User: The target is a bacterial carrier domain-containing protein: MTYSSEVPIERAGIIELITTSAQDVLQMRDGAGEQLPVLGEETRLIGQGAILDSLGLVSLIVEVEQRLSDELGINLILADERAMSQKRSPFRSIGALADYICDLIAEQGAHA

The starting binder is a nanobody, numbered sequentially along its chain: QLQLVESGGGLVQPGGSLRLSCEASGSVSSILLMAWYRQAPGKQRELVAWIFRDVMIDYADSVKGRFTISRDNAKNTVYLQMNSLRPEDTAIYYCAAKTRRGYPLDPHWGKGTPVTVSS

Predicted complex (target, then binder):
């Protein structure tokens, strides 16, 4: 199915894409994915309790950007000056990143 | 392919400064991020600093406030300004470039530049 930027993208689908990406990054780091914590939208990505170190976060961002392009045809740059200037970091949790991505998709022209 | 060449290492007294450079050549468009690692004798190679798209930078806790990573995209060069050097900073410093997705990194490595901080 060919993706169109004018079709609304469900938040739950974006969360699953991010979660899968995070699982892959964690598995490649340790090779023991069966012992990893259960991931969900409340999972922290920065600060105390974060599941990844700073390089892991960059790896996740790159993976998510690539999957958005490959699977949904959506070309976004998630780590740029706009992301860094937010009052609350879009990288604070899986849910926050999903919300940020949904906002960026909506801005690309899926709305009037 | 991608090649990384470090320079700027040397012998310095404690409290001194050095500026390392890493020039990238070849397949530079494939670089996702640039990093500095170091390896002291008998220790594992450890991450020192990295820079991603000029918007994300991080440092090992042991060097925060003393080291600064920066990048000159026009020259495909990354720098590590090392101030307030300590004997514990003695190591071979390696430039690294991540060119593939995923974790763990499978970086391209430079040959290293030795830094000795004499006490």
């Amino acid at each position: 199915m060919t993706y169109s930027s004018e079709v609304p993208i469900e938040r739950a689908g974006i969360i699953e894409l991010i979660t899968t990406s995070a699982q892959d990054v964690l598995q490649m780091r340790d090779g023991a994915g069966e012992q990893l914590p259960v991931l969900g939208e409340e999972t922290r990505l920065i600060g105390q309790g974060a599941i990844l170190d700073s390089l892991g976060l960059v790896s996740l961002i790159v993976e998510v950007e690539q999957r958005l392009s490959d699977e949904l045809g959506i070309n976004l740059i998630l780590a740029d000056e706009r992301a860094m200037s937010q009052k609350r970091s879009p990288f604070r949790s899986i849910g926050a990143l999903a919300d940020y991505i949904c906002d960026l998709i909506a801005e690309q022209g899926a709305h009037a | 392919q991608l090649q990384l060449v470090e320079s700027g290492g040397g012998l310095v007294q404690p409290g001194g400064s050095l500026r390392l450079s890493c020039e990238a050549s070849g397949s530079v468009s494939s670089i996702l991020l640039m990093a500095w690692y170091r390896q002291a004798p008998g220790k594992q190679r450890e991450l020192v600093a990295w820079i991603f798209r000029d918007v994300m930078i991080d440092y090992a806790d042991s060097v925060k406030g003393r080291f600064t990573i920066s990048r000159d995209n026009a020259k495909n060069t990354v720098y590590l300004q090392m101030n307030s050097l300590r004997p514990e900073d003695t190591a071979i410093y390696y430039c690294a470039a991540k060119t593939r997705r995923g974790y763990p990194l499978d970086p391209h490595w430079g040959k290293g530049t030795p830094v000795t901080v004499s006490s």

Reply: All structures and outcomes here are predicted rather than measured, so real binding may differ.

User: Does giving the binder tyrosine in place of Arg53 and phenylalanine in place of Met56 improve binding?

Reply: No, predicted binding is far worse, so the starting design stays the template. In CDR2, Arg53 forms a salt bridge with target Glu65, while Met56 nestles among target Leu57, Val58, Ile61 and Met84. The variant has no reliable placement; losing the charge or crowding that patch with a rigid ring could be responsible.

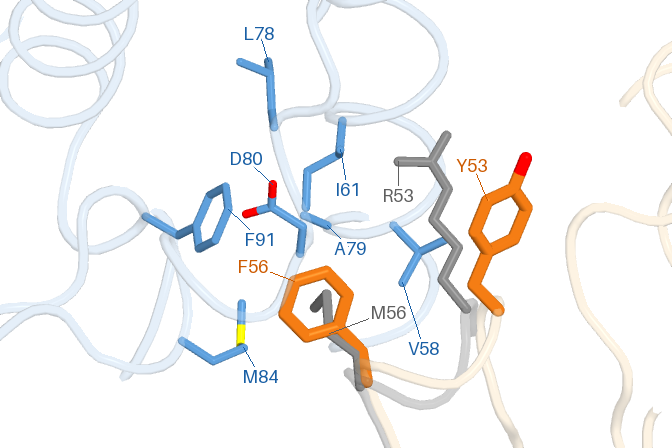
Tyrosine in place of Arg53 and phenylalanine in place of Met56, overlaid on the template pose near target Ile61 and Met84, with old side chains gray, new ones orange and target residues blue. Each close-up shows one of several predicted models, with close polar atoms joined by dashes; the text follows the consensus of the predictions, so the two can differ.

User: Is valine in place of Leu32, with tyrosine in place of Phe52, better, worse or a tie?

Reply: Worse, by prediction. Either side chain at 32 only grazes target Val62. Tyr52 keeps phenylalanine's contacts with target Val58, Val62 and Ala79 and adds a hydrogen bond to Glu65. However, the binder shifts, and its Val55, Met56 and Tyr103 lose some packing, which may outweigh the new bond.

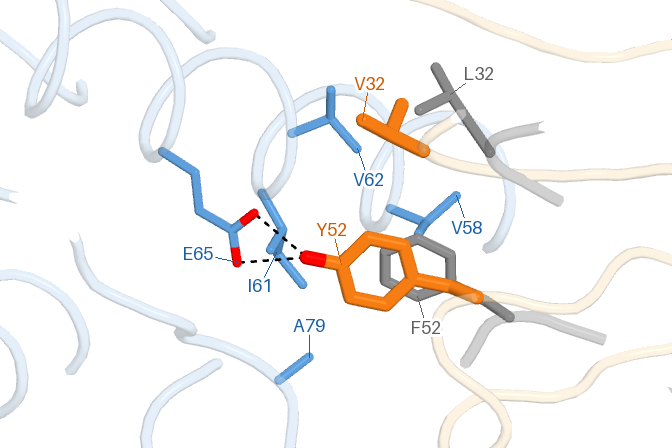
Tyrosine in place of Phe52 and valine in place of Leu32, near target Val62 and Glu65.

User: Would lysine in place of Arg53, serine in place of Arg101 and methionine in place of Gly102 strengthen the grip?

Reply: No, the modelled grip is much weaker, with no dependable pose. The template's Arg53 pairs with target Glu65, and its Arg101 with target Glu63 and Asp70, while Gly102 makes little contact. Serine cannot form salt bridges, a plausible cost, though any of the three mutations could contribute.

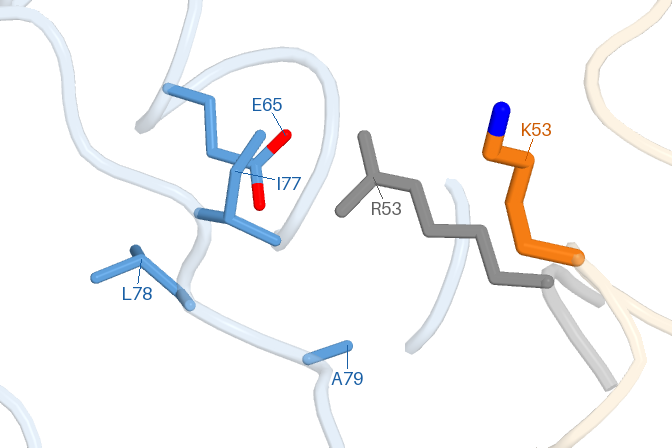
Lysine in place of Arg53, overlaid on the template pose near target Glu65.

User: Is it correct that valine in place of Phe52, with phenylalanine in place of Leu105, outperforms the template?

Reply: No, it is predicted to fall far short. Phe52 covers target Val58, Val62 and Ala79, whereas Leu105 just brushes target Ser59. The new pose is uncertain, but valine may be too small for that hydrophobic surface.

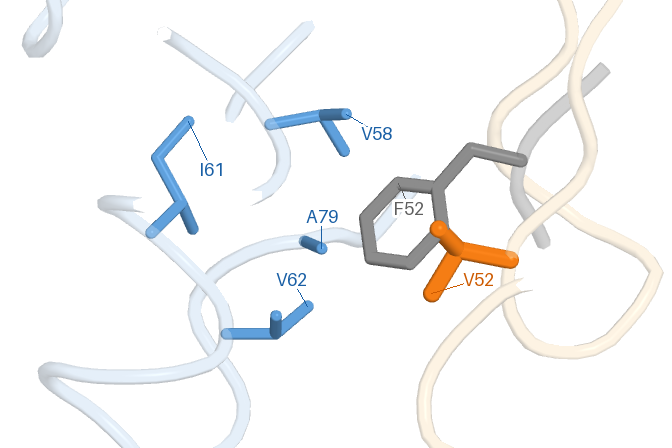
Valine in place of Phe52, near target Val58, Val62 and Ala79.

User: Suppose the binder gets isoleucine in place of Leu33 and leucine in place of Tyr103. What happens to binding?

Reply: Predicted binding decreases. Ile33, in CDR1, still touches target Leu55 and adds Val58. In CDR3, Tyr103 rests against target Val25 and Arg29 and hydrogen-bonds to Asp53. Leu103 lies against target Glu63 instead, and binder Arg101 loses its salt bridge there. The polar losses may outweigh the added packing.

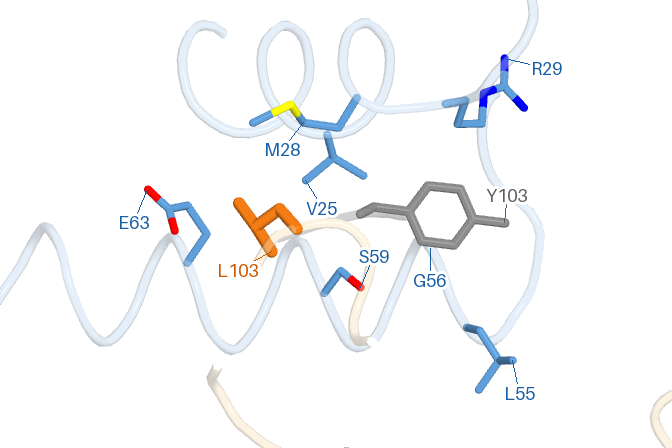
Leucine in place of Tyr103, with target Val25, Arg29 and Glu63.

User: Does serine in place of Leu33, with glutamine in place of Tyr103, improve binding?

Reply: No, computed binding is worse. Ser33 meets target Val58 instead of Leu55, and Gln103 finds no stable partner. Binder Leu47 and Trp50 also leave target Leu55, and Trp50 loses its hydrogen bond to target Ser54. New packing by binder Leu32 and Trp50 apparently cannot compensate.

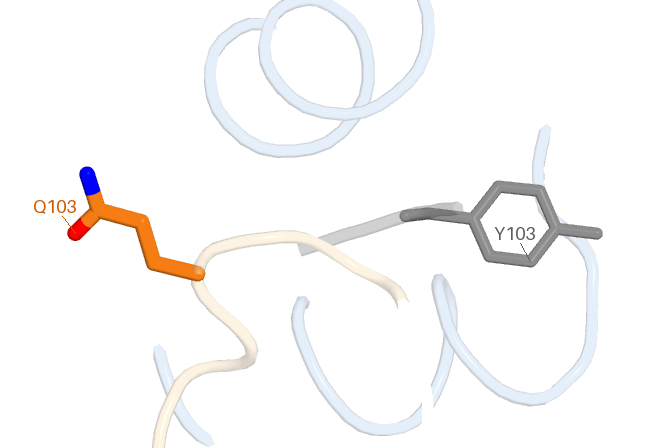
Glutamine in place of Tyr103, with the old binder overlaid on the new pose.

User: Better, worse or a tie: methionine in place of Val55 and phenylalanine in place of Arg101?

Reply: Far worse in the prediction, with no trustworthy pose. Val55 fits against target Ala79, Asp80 and Met84, where a longer chain may not fit. Phenylalanine also cannot reproduce Arg101's salt bridges, and this step does not separate the two effects.

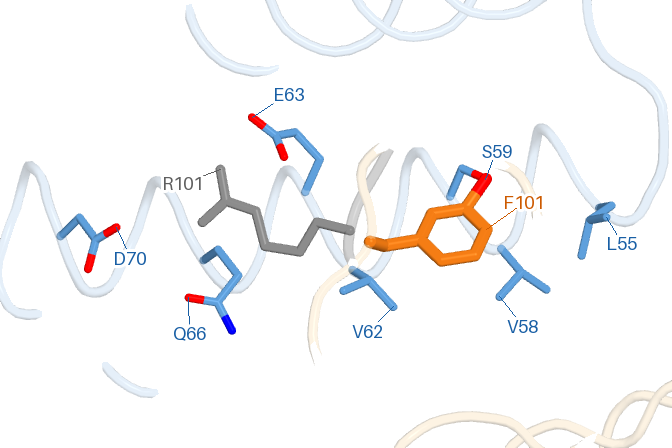
Phenylalanine in place of Arg101, with target Glu63, Gln66 and Asp70.

User: Would methionine in place of Phe52 and tryptophan in place of Tyr103 strengthen the grip?

Reply: No, the expected grip weakens sharply. The binder loses a flat ring against target Val58 and Val62, along with the tyrosine that bonds to target Asp53. Without a credible pose, the contacts cannot show which matters.

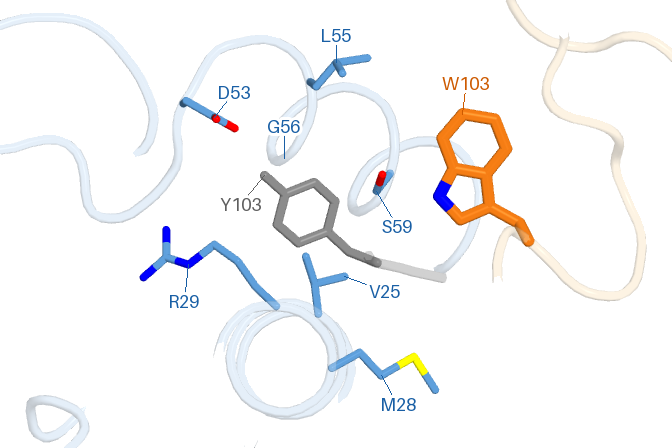
Tryptophan in place of Tyr103, overlaid on the template pose near target Val25, Arg29 and Asp53.

User: Is it correct that tryptophan in place of Tyr103, with lysine in place of Pro104, outperforms the template?

Reply: Yes, it is predicted to bind better and becomes the template. Trp103 occupies a different site, lying along target Glu63, Gln66 and Arg67 and hydrogen-bonding to Asp70. Lys104 presses against target Met28, which proline scarcely reaches. Binder Leu32 and Leu105 gain packing with target Val62, and binder Arg100 bonds to target Gln66, although Arg101 and Val55 of the binder lose some contacts. Since tryptophan also appears in the previous step, removing the rigid proline may be what lets CDR3 settle differently.

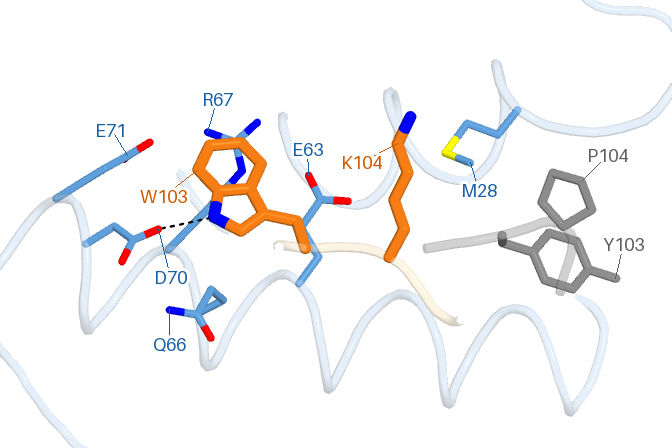
Tryptophan in place of Tyr103 and lysine in place of Pro104, with the old binder overlaid, near target Met28, Gln66 and Asp70.

User: What happens with histidine in place of Leu32 and phenylalanine in place of Val55?

Reply: Predicted binding drops steeply, and the placement becomes unreliable. Leu32 touches target Val62, and Val55 sits against target Asp80, Glu81 and Met84. Both larger replacements at 55 fare badly, hinting at limited room, though neither is tested alone.

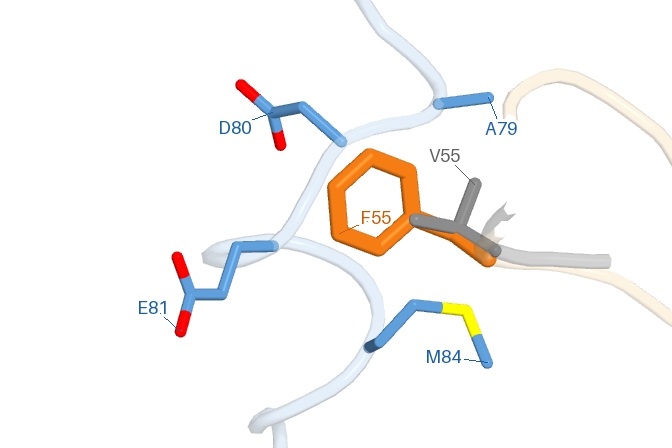
Phenylalanine in place of Val55, near target Asp80, Glu81 and Met84.

User: Does aspartate in place of Met56, with phenylalanine in place of Leu105, improve binding?

Reply: No, modelled binding is far worse, with no convincing pose. Met56 contacts target Leu57, Ile61 and Met84, a greasy patch where burying a charge is probably costly. A ring may also fit less well than Leu105 against target Val62.

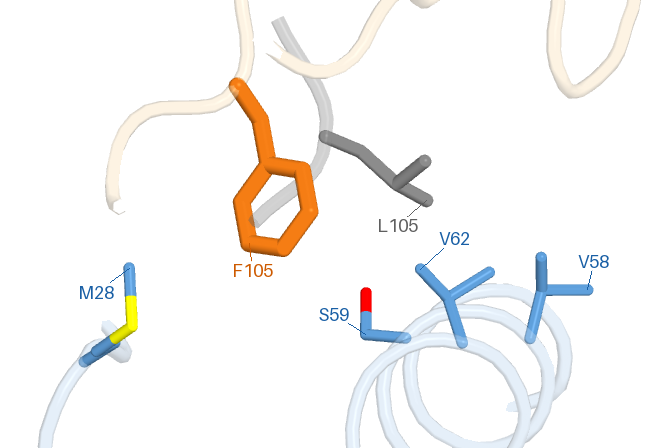
Phenylalanine in place of Leu105, overlaid on the template pose near target Ser59 and Val62.

User: How would you tag arginine in place of Trp103 with tryptophan in place of Lys104: better, worse or tie?

Reply: Worse, as predicted here. Both new residues touch target Met28, and Arg103 forms a salt bridge with target Asp24. But position 103 abandons the target helix around Gln66, and binder Leu105 loses target Val62, apparently a poor trade.

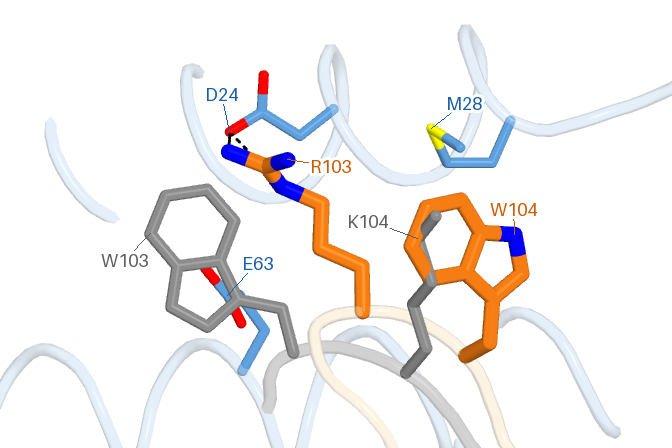
Arginine in place of Trp103 and tryptophan in place of Lys104, with the old binder overlaid, near target Asp24 and Met28.

User: Would glycine in place of Asp54, tyrosine in place of Lys98 and tyrosine in place of Trp103 strengthen the grip?

Reply: Yes, predicted binding strengthens, and all three mutations enter the template. Tyr103 keeps tryptophan's contacts, including the bond to target Asp70, so either ring seems to suit this site. Binder Leu105 gains target Ser59. Before and after, position 54 has no lasting contact and 98 only skims target Leu55, so the contacts do not clearly explain the gain.

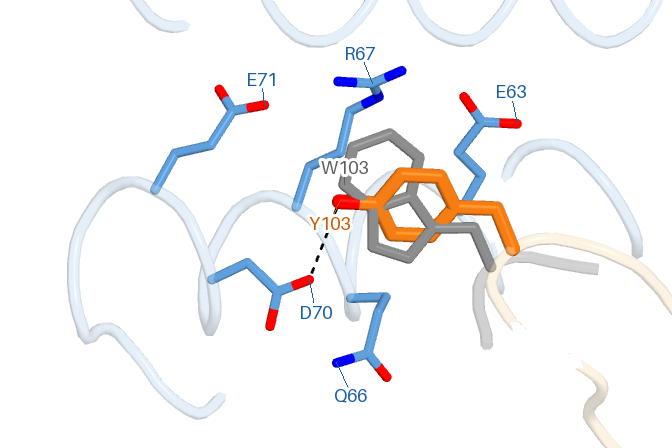
Tyrosine in place of Trp103, near target Glu63, Gln66, Arg67 and Asp70.

User: Is it correct that aspartate in place of Leu32, with asparagine in place of Arg100, outperforms the template?

Reply: Yes, it does in the prediction, and both mutations carry forward. Asp32 gives up leucine's packing with target Val62. Asn100 loses arginine's hydrogen bonds to target Gln66 and the Val62 backbone, and binder Phe52 and Arg53 shed some packing too. These losses leave the improvement unexplained.

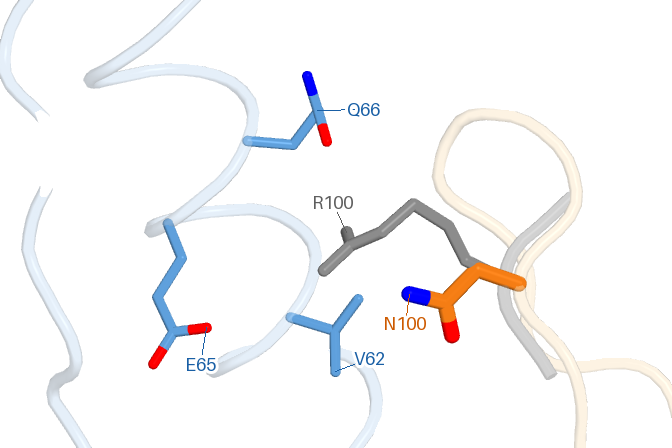
Asparagine in place of Arg100, near target Val62 and Gln66.

User: Suppose there is glutamate in place of Tyr98 and threonine in place of Lys104. What happens?

Reply: Expected binding decreases greatly. Glu98 loses tyrosine's faint contact with target Leu55, and Thr104 no longer holds target Met28. Binder Tyr103 also lets go of target Gln66, Arg67 and Asp70. Lysine's long chain may help position the loop, or the added negative charge may disfavor this acidic target.

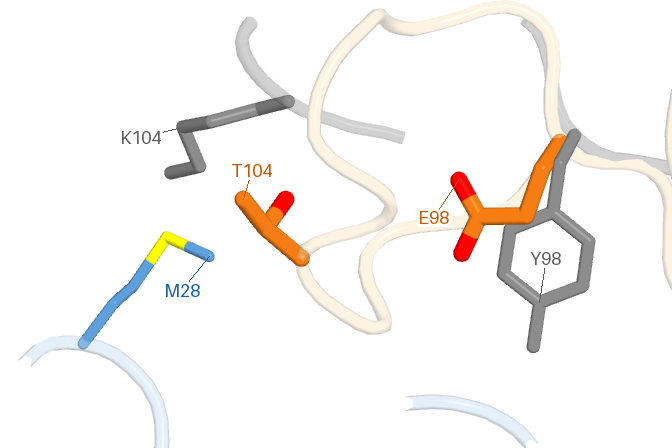
Threonine in place of Lys104 and glutamate in place of Tyr98, with the old binder overlaid and target Met28 shown.

User: Does arginine in place of Tyr103, with arginine in place of Lys104, improve binding?

Reply: No, the predicted effect is roughly neutral, and the template stays. Arg104 still rests on target Met28. Arg103 keeps tyrosine's packing and forms salt bridges with target Asp70 and Glu71, but repulsion from nearby target Arg67 may cancel the benefit.

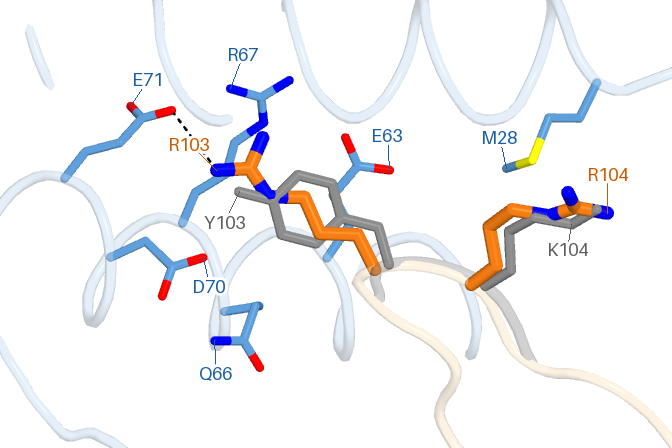
Arginine in place of both Tyr103 and Lys104, near target Met28, Arg67, Asp70 and Glu71.

User: Which design is best overall?

Reply: The one carrying Asp32, Gly54, Tyr98, Asn100 and Lys104, with tyrosine restored at 103. It is predicted to bind far better than the start, with a confidently modelled interface: QLQLVESGGGLVQPGGSLRLSCEASGSVSSIDLMAWYRQAPGKQRELVAWIFRGVMIDYADSVKGRFTISRDNAKNTVYLQMNSLRPEDTAIYYCAAYTNRGYKLDPHWGKGTPVTVSS

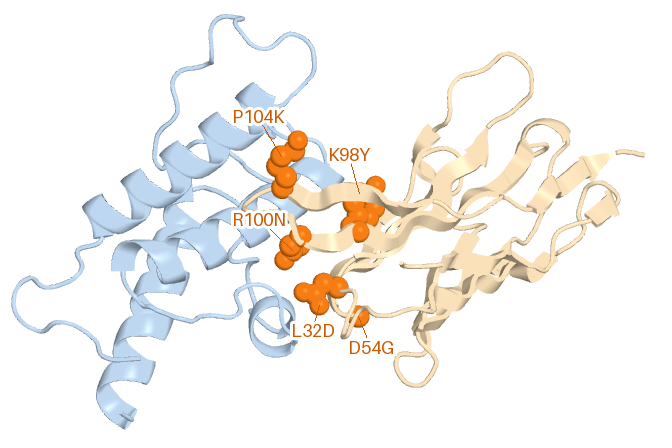
The final complex, with the target pale blue, the binder pale orange and side chains that differ from the start as orange spheres.

User: What does this target want from a binder?

Reply: The predictions favor hydrophobic cover for target Leu55, Val58, Ile61, Val62 and Met84, supplied by binder Leu33, Leu47, Trp50, Phe52, Val55, Met56 and Leu105. Around that core, binder Trp50 and Asp58 hydrogen-bond to target Ser54, and binder Arg53 pairs with target Glu65. In CDR3, they favor a large side chain at 103 that lies along the helix and bonds to target Asp70, plus a long one at 104, such as lysine or arginine, against target Met28.

Because the mutations come in groups, the cautions are inferences. The predictions discourage replacing binder Phe52, enlarging Val55 or Leu105, putting a ring or charge at 56, and making changes that pull position 103 off that helix.